A nanobody against an adaptin-like plant protein

The target is a clathrin/coatomer adaptor adaptin-like N-terminal domain-containing protein from lamiids, possibly just one domain of it: MSANEGTNDVKLATTRALYNALGFAQAKFSNDMERDYIMRVVCEATLSPDVKIRQAAFECLVMISSTYYEKLAPYI

The starting binder is a nanobody of 118 residues: QVQLVEYGGGSVQAGGYLRLSCVASGSIFSTLFSGWYRQAPGKERELVASIFNAGNTNYADSVKGRFTISRDNAKNTVYLQMNSLKPEDTAVYYCAAVVLSRGFGAYWGQGTQVTVSS

Structure prediction before any mutation:
Amino acid sequence: MSANEGTNDVKLATTRALYNALGFAQAKFSNDMERDYIMRVVCEATLSPDVKIRQAAFECLVMISSTYYEKLAPYI
Amino acid sequence: QVQLVEYGGGSVQAGGYLRLSCVASGSIFSTLFSGWYRQAPGKERELVASIFNAGNTNYADSVKGRFTISRDNAKNTVYLQMNSLKPEDTAVYYCAAVVLSRGFGAYWGQGTQVTVSS
Repeated sequence: MSANEGTNDVKLATTRALYNALGFAQAKFSNDMERDYIMRVVCEATLSPDVKIRQAAFECLVMISSTYYEKLAPYI
Repeated sequence: QVQLVEYGGGSVQAGGYLRLSCVASGSIFSTLFSGWYRQAPGKERELVASIFNAGNTNYADSVKGRFTISRDNAKNTVYLQMNSLKPEDTAVYYCAAVVLSRGFGAYWGQGTQVTVSS
């Protein structure tokens, strides 16, 4: 297997872990630096060549928009 | 459906400058994230600069102070001003965007070549 596939497996696991953690992330999402970092990671993951990573990242965006809508407004 | 097209690539001497633009067309309610990426021969594609709708920017360490990303939301256009160019900046440059339309979508341009000669 190429190193790129191993990196994608780690990136997919990280994105899925983020999805599971977003329900507990109110304090982090209220912090501007942490929120901006999370948004950057998620948006970059939607651009991944790996379809599973993209799907997980879009699920994160949907969850963020439904749970933290007021905090997402500056990005929309 | 959204389409991104890059303009402004070309060849320059080291120390020179170029300005890239990325024009988005299609049904777009909002653009959350725009980015410029680059891929040199034999290397993985890497983020060069990104900008959120709110104006927050991020840059790769190798380009900080030399490159500036900006956007004009009325024209759905994102720019990359590239100053003090170095041979190691030689790459295909791609624009990318994460948009909201009927749902979230992520899109890439076809890329534009930048070549910096020593």

The site is mostly helical. It runs from a charged stretch around D36, R40 and E44, with M39 alongside, past C43, T46 and L47 to F58, L61, V62 and S65, and on to P74, Y75 and the loop residue I76. Numbering is sequential along each chain, not by an antibody scheme. Labels such as L47 mean target residues unless marked as the binder's. All structures and binding outcomes here are computed, and none has been tested by experiment.

The first trial changes A to S at position 96 and L to V at position 100, CDR3 residues that rest on L47 and I76. Given these changes, the variant is expected to bind about as well as the starting design, which remains the current lead. Both contacts survive, and binder L32 picks up Y75. These positions seem to tolerate modest substitutions.

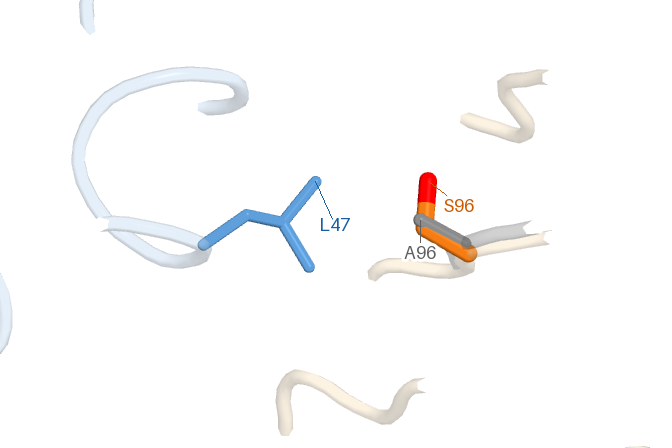
A to S at position 96 beside L47, with the old side chain gray, the new one orange and target residues blue. Dashes in these pictures mark polar contacts in a single prediction; the text counts only contacts that most of the models share.

Trial 2 changes S to Y at position 30 in CDR1 and L to R at position 100, both of which lie against I76. Taken together, they appear to disfavor binding strongly. The model cannot place the variant reliably. A large ring and a charge may be too much around one hydrophobic side chain, though their effects cannot be separated.

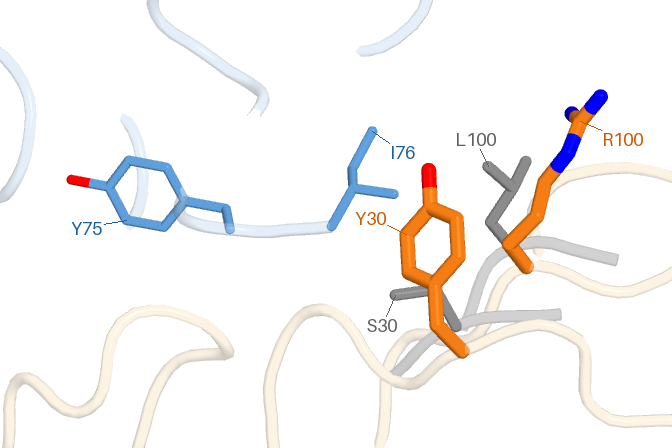
S to Y at position 30 and L to R at position 100 near Y75 and I76, overlaid on the earlier design's pose.

Trial 3 changes S to V at position 30, F to Y at position 33, A to E at position 96 and F to V at position 104. The old residues touch, in order, I76; C43 and L47; L47; and F58, L61, V62 and S65. Our calculations indicate that the set strongly disfavors complex formation, and no trustworthy pose emerges. Putting a carboxylate against L47 and removing the ring at 104 are both plausible causes.

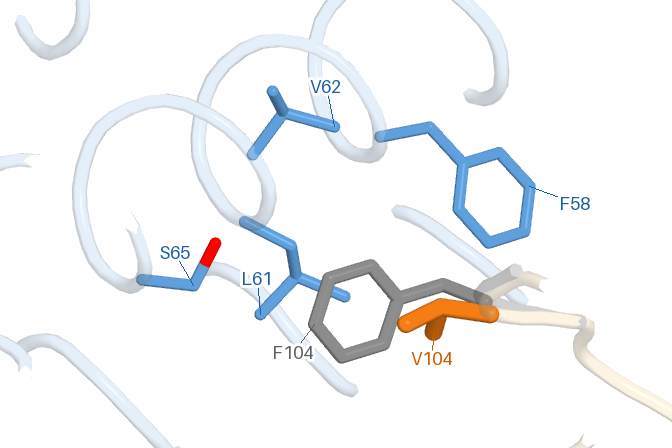
F to V at position 104 among F58, L61, V62 and S65, overlaid on the earlier design's pose.

Trial 4 changes N to M at position 53 in CDR2, where asparagine contacts Y75 and I76 and hydrogen bonds to the I76 backbone. So here's the deal with this variant: it is predicted to bind worse. Methionine reaches both residues but loses the hydrogen bond, while binder F52 lets go of M39 and binder N58 of R40. The longer side chain may be displacing the loop.

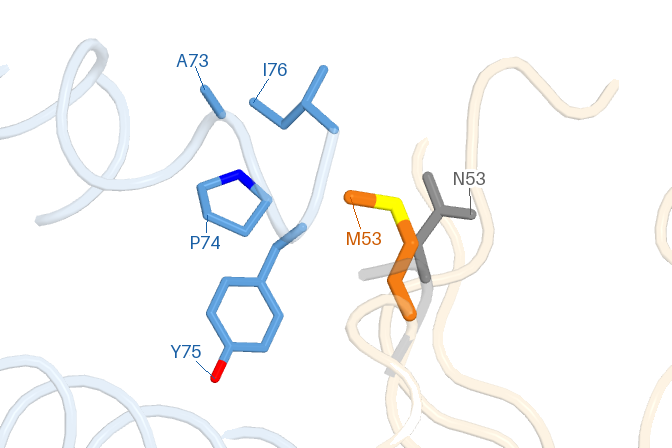
N to M at position 53 beside A73, P74, Y75 and I76.

Trial 5 changes N to Q at position 58, a CDR2 residue lying against R40. With this change, the variant is expected to match the current lead, so it is not kept. Glutamine makes the same contact, and the extra methylene apparently adds little.

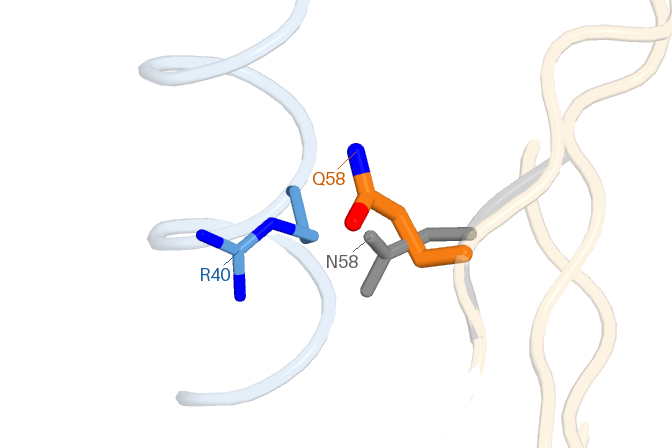
N to Q at position 58 next to R40.

Trial 6 changes S to G at position 30, on I76, and L to R at position 32, which only grazes M39, L61, Y75 and I76. As a pair, they appear to disfavor binding severely, leaving the pose uncertain. Arginine would bring a charge into largely nonpolar surroundings, though glycine could also loosen CDR1.

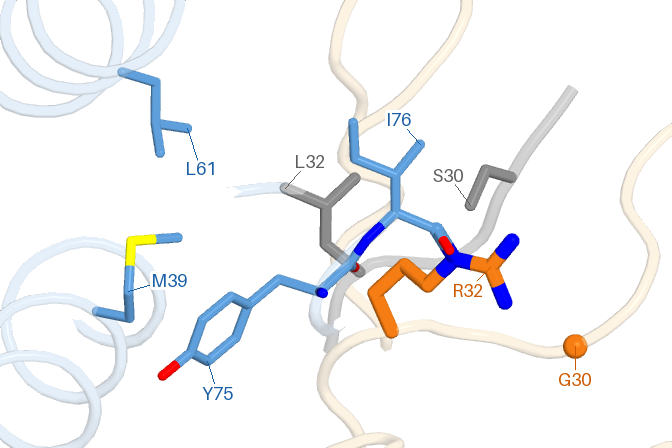
L to R at position 32 and S to G at position 30, with M39, L61, Y75 and I76.

Trial 7 changes G to A at position 105, a CDR3 residue that just brushes F58. Our calculations indicate that this favors complex formation, and the variant becomes the current lead. The contacts do not explain why: alanine is still marginal against F58, and binder A54 loses both its packing and its backbone hydrogen bond with P74. Perhaps the methyl group steadies CDR3.

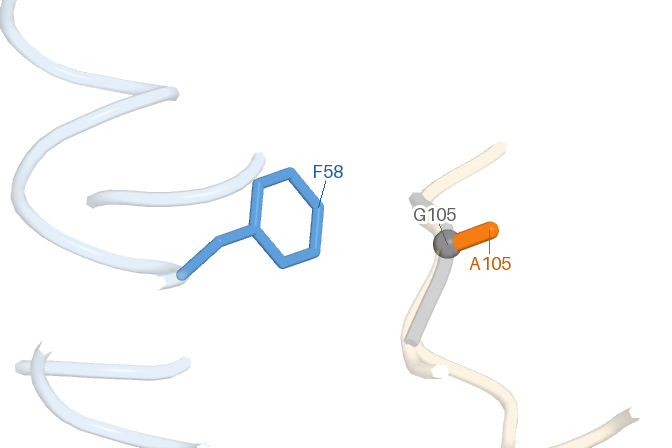
G to A at position 105 near F58.

Trial 8 changes I to T at position 28, F to S at position 29, N to Y at position 58 and A back to G at position 105. In the current lead, 28 has no stable contact, 29 rests on I76, 58 on R40, and 105 skims F58. The prediction here is much weaker binding. Serine loses I76, binder F33 loses E44 and binder N53 its packing on Y75, although tyrosine keeps R40 and binder L32 gains M39, C43 and Y75. Giving up the helpful alanine probably accounts for part of the drop.

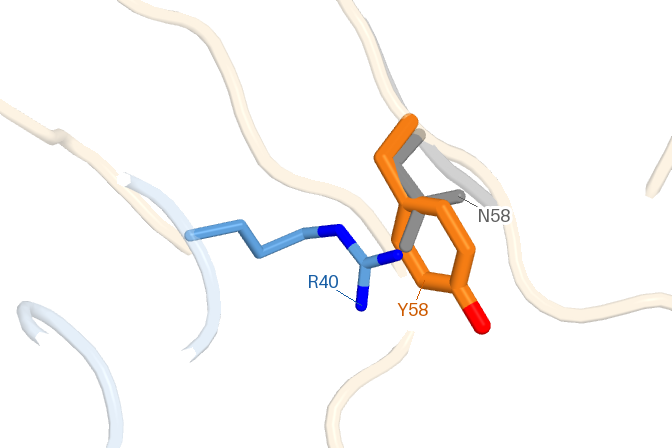
N to Y at position 58 next to R40.

Trial 9 changes F to Y at position 33 in CDR1, where the ring now lies across C43, E44 and L47. Given the added hydroxyl, the variant is expected to equal the current lead, which stays. Tyrosine keeps the packing and adds a hydrogen bond to E44. That bond may only repay the cost of taking both groups out of water.

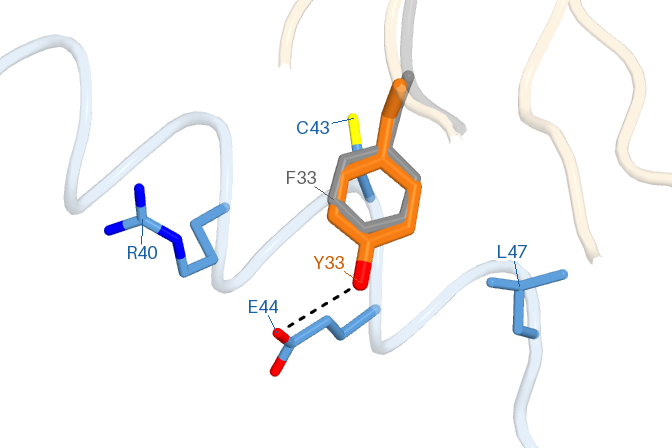
F to Y at position 33 with R40, C43, E44 and L47.

Trial 10 changes L to I at position 32, F to Y at position 33, N to G at position 53 and N to S at position 56. Beforehand, 32 touches I76, 33 spans C43, E44 and L47, 53 meets Y75 and bonds to the I76 backbone, and 56 bonds to D36. Taken together, these appear to favor binding, and all four pass into the current lead.

Isoleucine adds C43 and Y75, tyrosine bonds to E44, and serine keeps the D36 bond. Glycine gives up the I76 bond and binder L100 leaves I76, but binder A54 regains its packing and backbone bond with P74. Tyrosine alone was neutral, so the gain probably involves the other changes, perhaps by letting CDR1 and CDR2 settle closer.

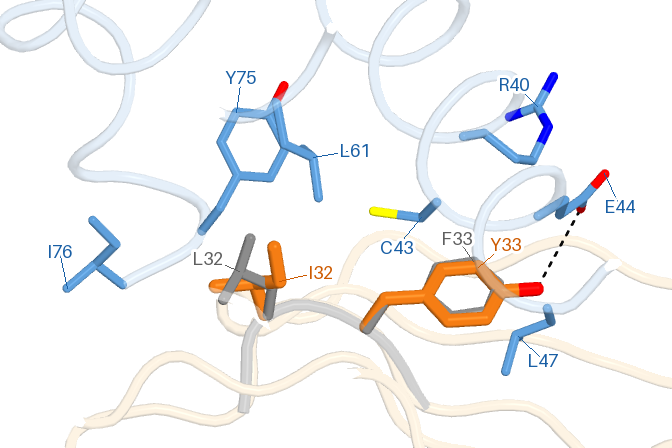
F to Y at position 33 and L to I at position 32, with R40, C43, E44, L47, Y75 and I76.

Trial 11 changes I to F at position 32, which contacts C43, Y75 and I76, and F to L at position 52 in CDR2, which contacts D36, M39, R40 and Y75. Our calculations indicate that the pair favors complex formation, so both join the current lead. The new ring trades C43 for M39, leucine keeps all its predecessor's partners, and binder A54 gains Y75. The hydrogen bonds from binder A54 to P74 and binder S56 to D36 disappear. Moving the aromatic bulk may improve the fit around M39 and Y75 enough to outweigh them.

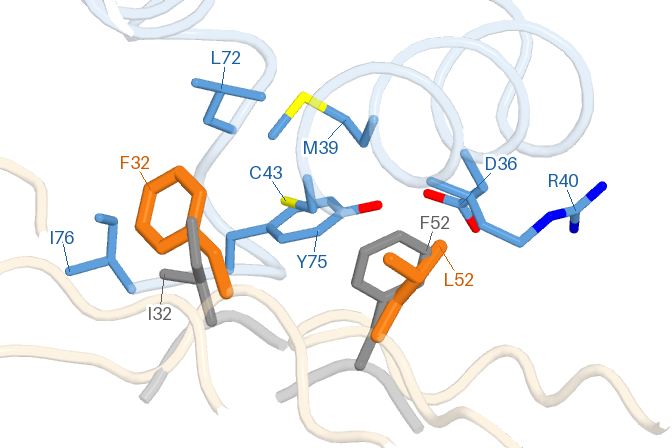
F to L at position 52 and I to F at position 32, with D36, M39, R40, C43, Y75 and I76.

Trial 12 changes S to L at position 30, F to V at position 32, A to I at position 54 and Y to F at position 107. The old residues meet I76; M39, Y75 and I76; P74 and Y75; and, faintly, L47. This one comes out with weaker predicted binding. Positions 30 and 107 keep their contacts, but valine scarcely reaches the target and isoleucine finds no lasting partner. Binder V98 also loses L47, and binder F104 loses V62. Likely 32 is now too small and 54 too large.

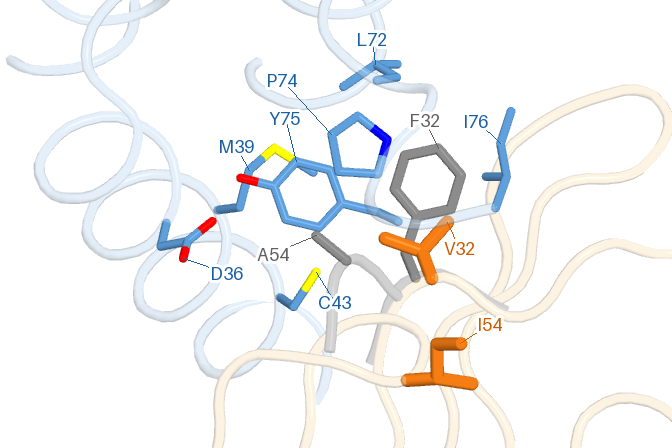
F to V at position 32 and A to I at position 54, near M39, C43, P74, Y75 and I76.

Trial 13 changes S to F at position 30, Y to I at position 33, S to T at position 56 and V to K at position 98. Position 30 touches I76, 56 grazes D36, and 33 and 98 share C43 and L47, with 33 also bonded to E44. Given these changes, the variant is expected to fall far short of the current lead. It has no dependable pose, but losing a ring and adding a charge over the same nonpolar patch is a reasonable suspect.

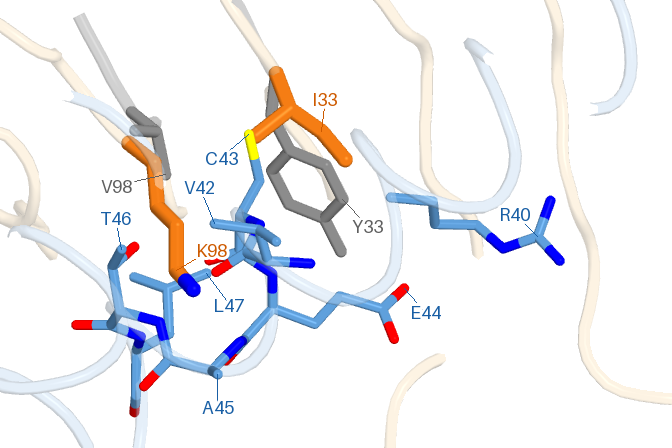
Y to I at position 33 and V to K at position 98 near C43, E44 and L47, overlaid on the earlier design's pose.

Trial 14 changes G to E at position 53, which lightly touches P74 and Y75, and F to Y at position 104, set against F58, L61, V62 and S65. Together they appear to disfavor binding strongly. Glutamate contacts Y75, and tyrosine keeps the hydrophobic partners while bonding to S65. Binder S30 gains a bond to the Y75 backbone, but binder F32 swaps I76 for L61 and binder A54 loses P74. Crowding at 53 could be responsible, as could the hydroxyl at 104.

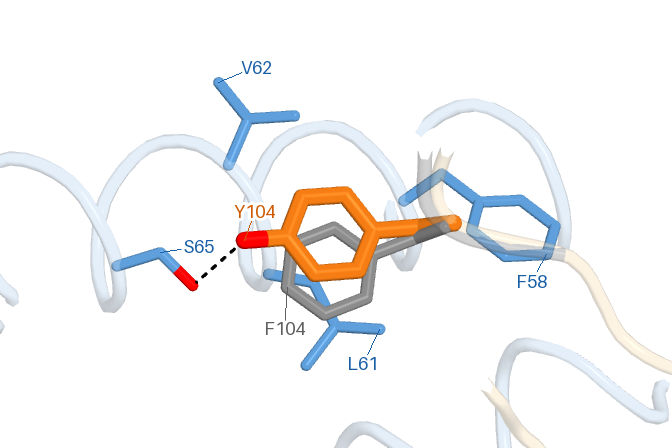
F to Y at position 104 among F58, L61, V62 and S65.

Trial 15 changes L to Y at position 52, S to T at position 56, A to T at position 96 and Y to H at position 107. The leucine contacts D36, M39, R40 and Y75, the serine skims D36, the alanine rests on L47 and the tyrosine brushes it. Our calculations indicate that the set disfavors complex formation. Position 52 gains a hydrogen bond to R40 and 56 one to D36, while 96 keeps L47 and 107 drifts off it. However, 52 loses M39, binder F32 loses I76, and binder A54 loses P74 and Y75. The polar gains seem not to cover the lost packing.

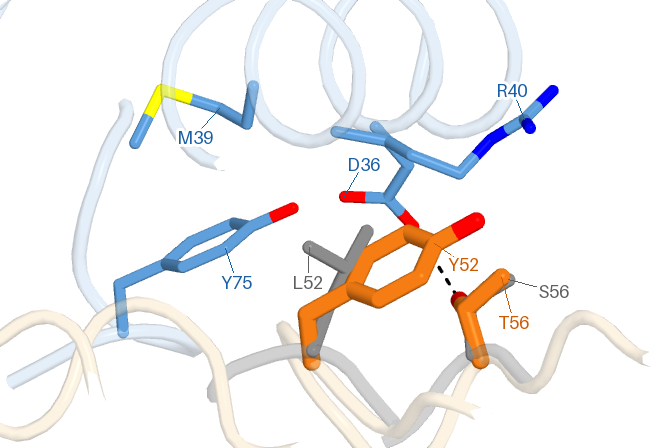
L to Y at position 52 and S to T at position 56, with D36, M39, R40 and Y75.

Trial 16 changes S to I at position 30, A to L at position 54, A to F at position 96 and A to T at position 106. These sit on I76; P74 and Y75; L47; and T46 and L47. Here the upshot is far weaker predicted binding. Positions 30, 96 and 106 still touch the target, with threonine bonding to T46, but leucine at 54 disengages and binder V98 loses L47. Enlarging so many small residues may hold the surfaces apart.

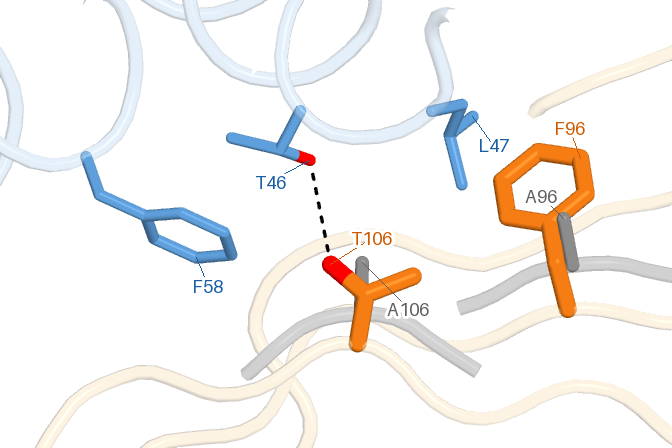
A to T at position 106 and A to F at position 96, with T46, L47 and F58.

Trial 17 changes G to I at position 53, where glycine sits just within reach of P74 and Y75. Given this change, the variant is expected to bind far worse than the current lead. Isoleucine contacts Y75, but binder F32 and L52 both lose that residue, and binder A54 loses P74. As with methionine and perhaps glutamate, bulk here seems to cost the neighbors their contacts.

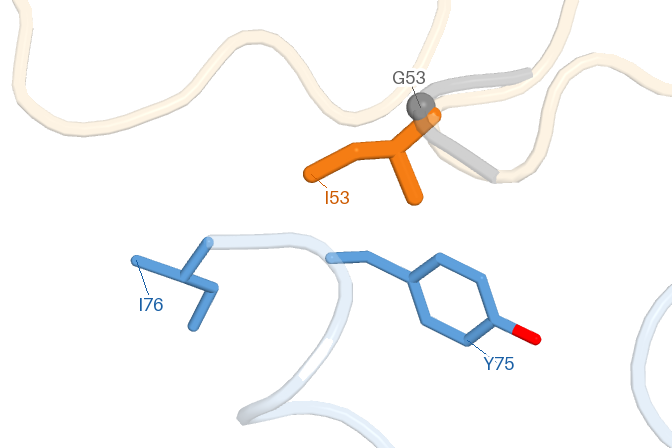
G to I at position 53 beside Y75 and I76.

The best design overall is the one from trial 11, with a confidently modelled interface and far better predicted binding than the start. It carries binder F32, Y33, L52, G53, S56 and A105: QVQLVEYGGGSVQAGGYLRLSCVASGSIFSTFYSGWYRQAPGKERELVASILGAGSTNYADSVKGRFTISRDNAKNTVYLQMNSLKPEDTAVYYCAAVVLSRGFAAYWGQGTQVTVSS

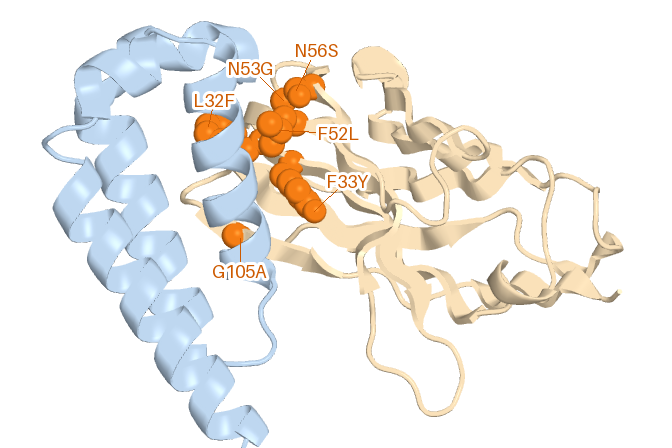
The final complex, with the target pale blue, the binder pale orange and side chains that differ from the start as orange spheres.

For this target, the predictions favor close, largely nonpolar packing. Around M39, Y75 and I76, they favor phenylalanine at binder position 32 paired with leucine at 52, glycine at 53 and alanine at 54. Over C43 and L47, they favor an aromatic ring at 33, valine at 98 and small residues at 96 and 106, with the binder's framework Y37 and W108 also covering L47. Phenylalanine at 104 covers F58, L61, V62 and S65, and alanine is preferred to glycine at 105. Serine at 30 is the cautious choice, since every replacement came in a variant predicted to bind worse, though never alone.

The modelled results argue against bulk at 53 and, less directly, at 54, and against charges facing the hydrophobic patches. They give no reason to sacrifice packing for an extra hydrogen bond.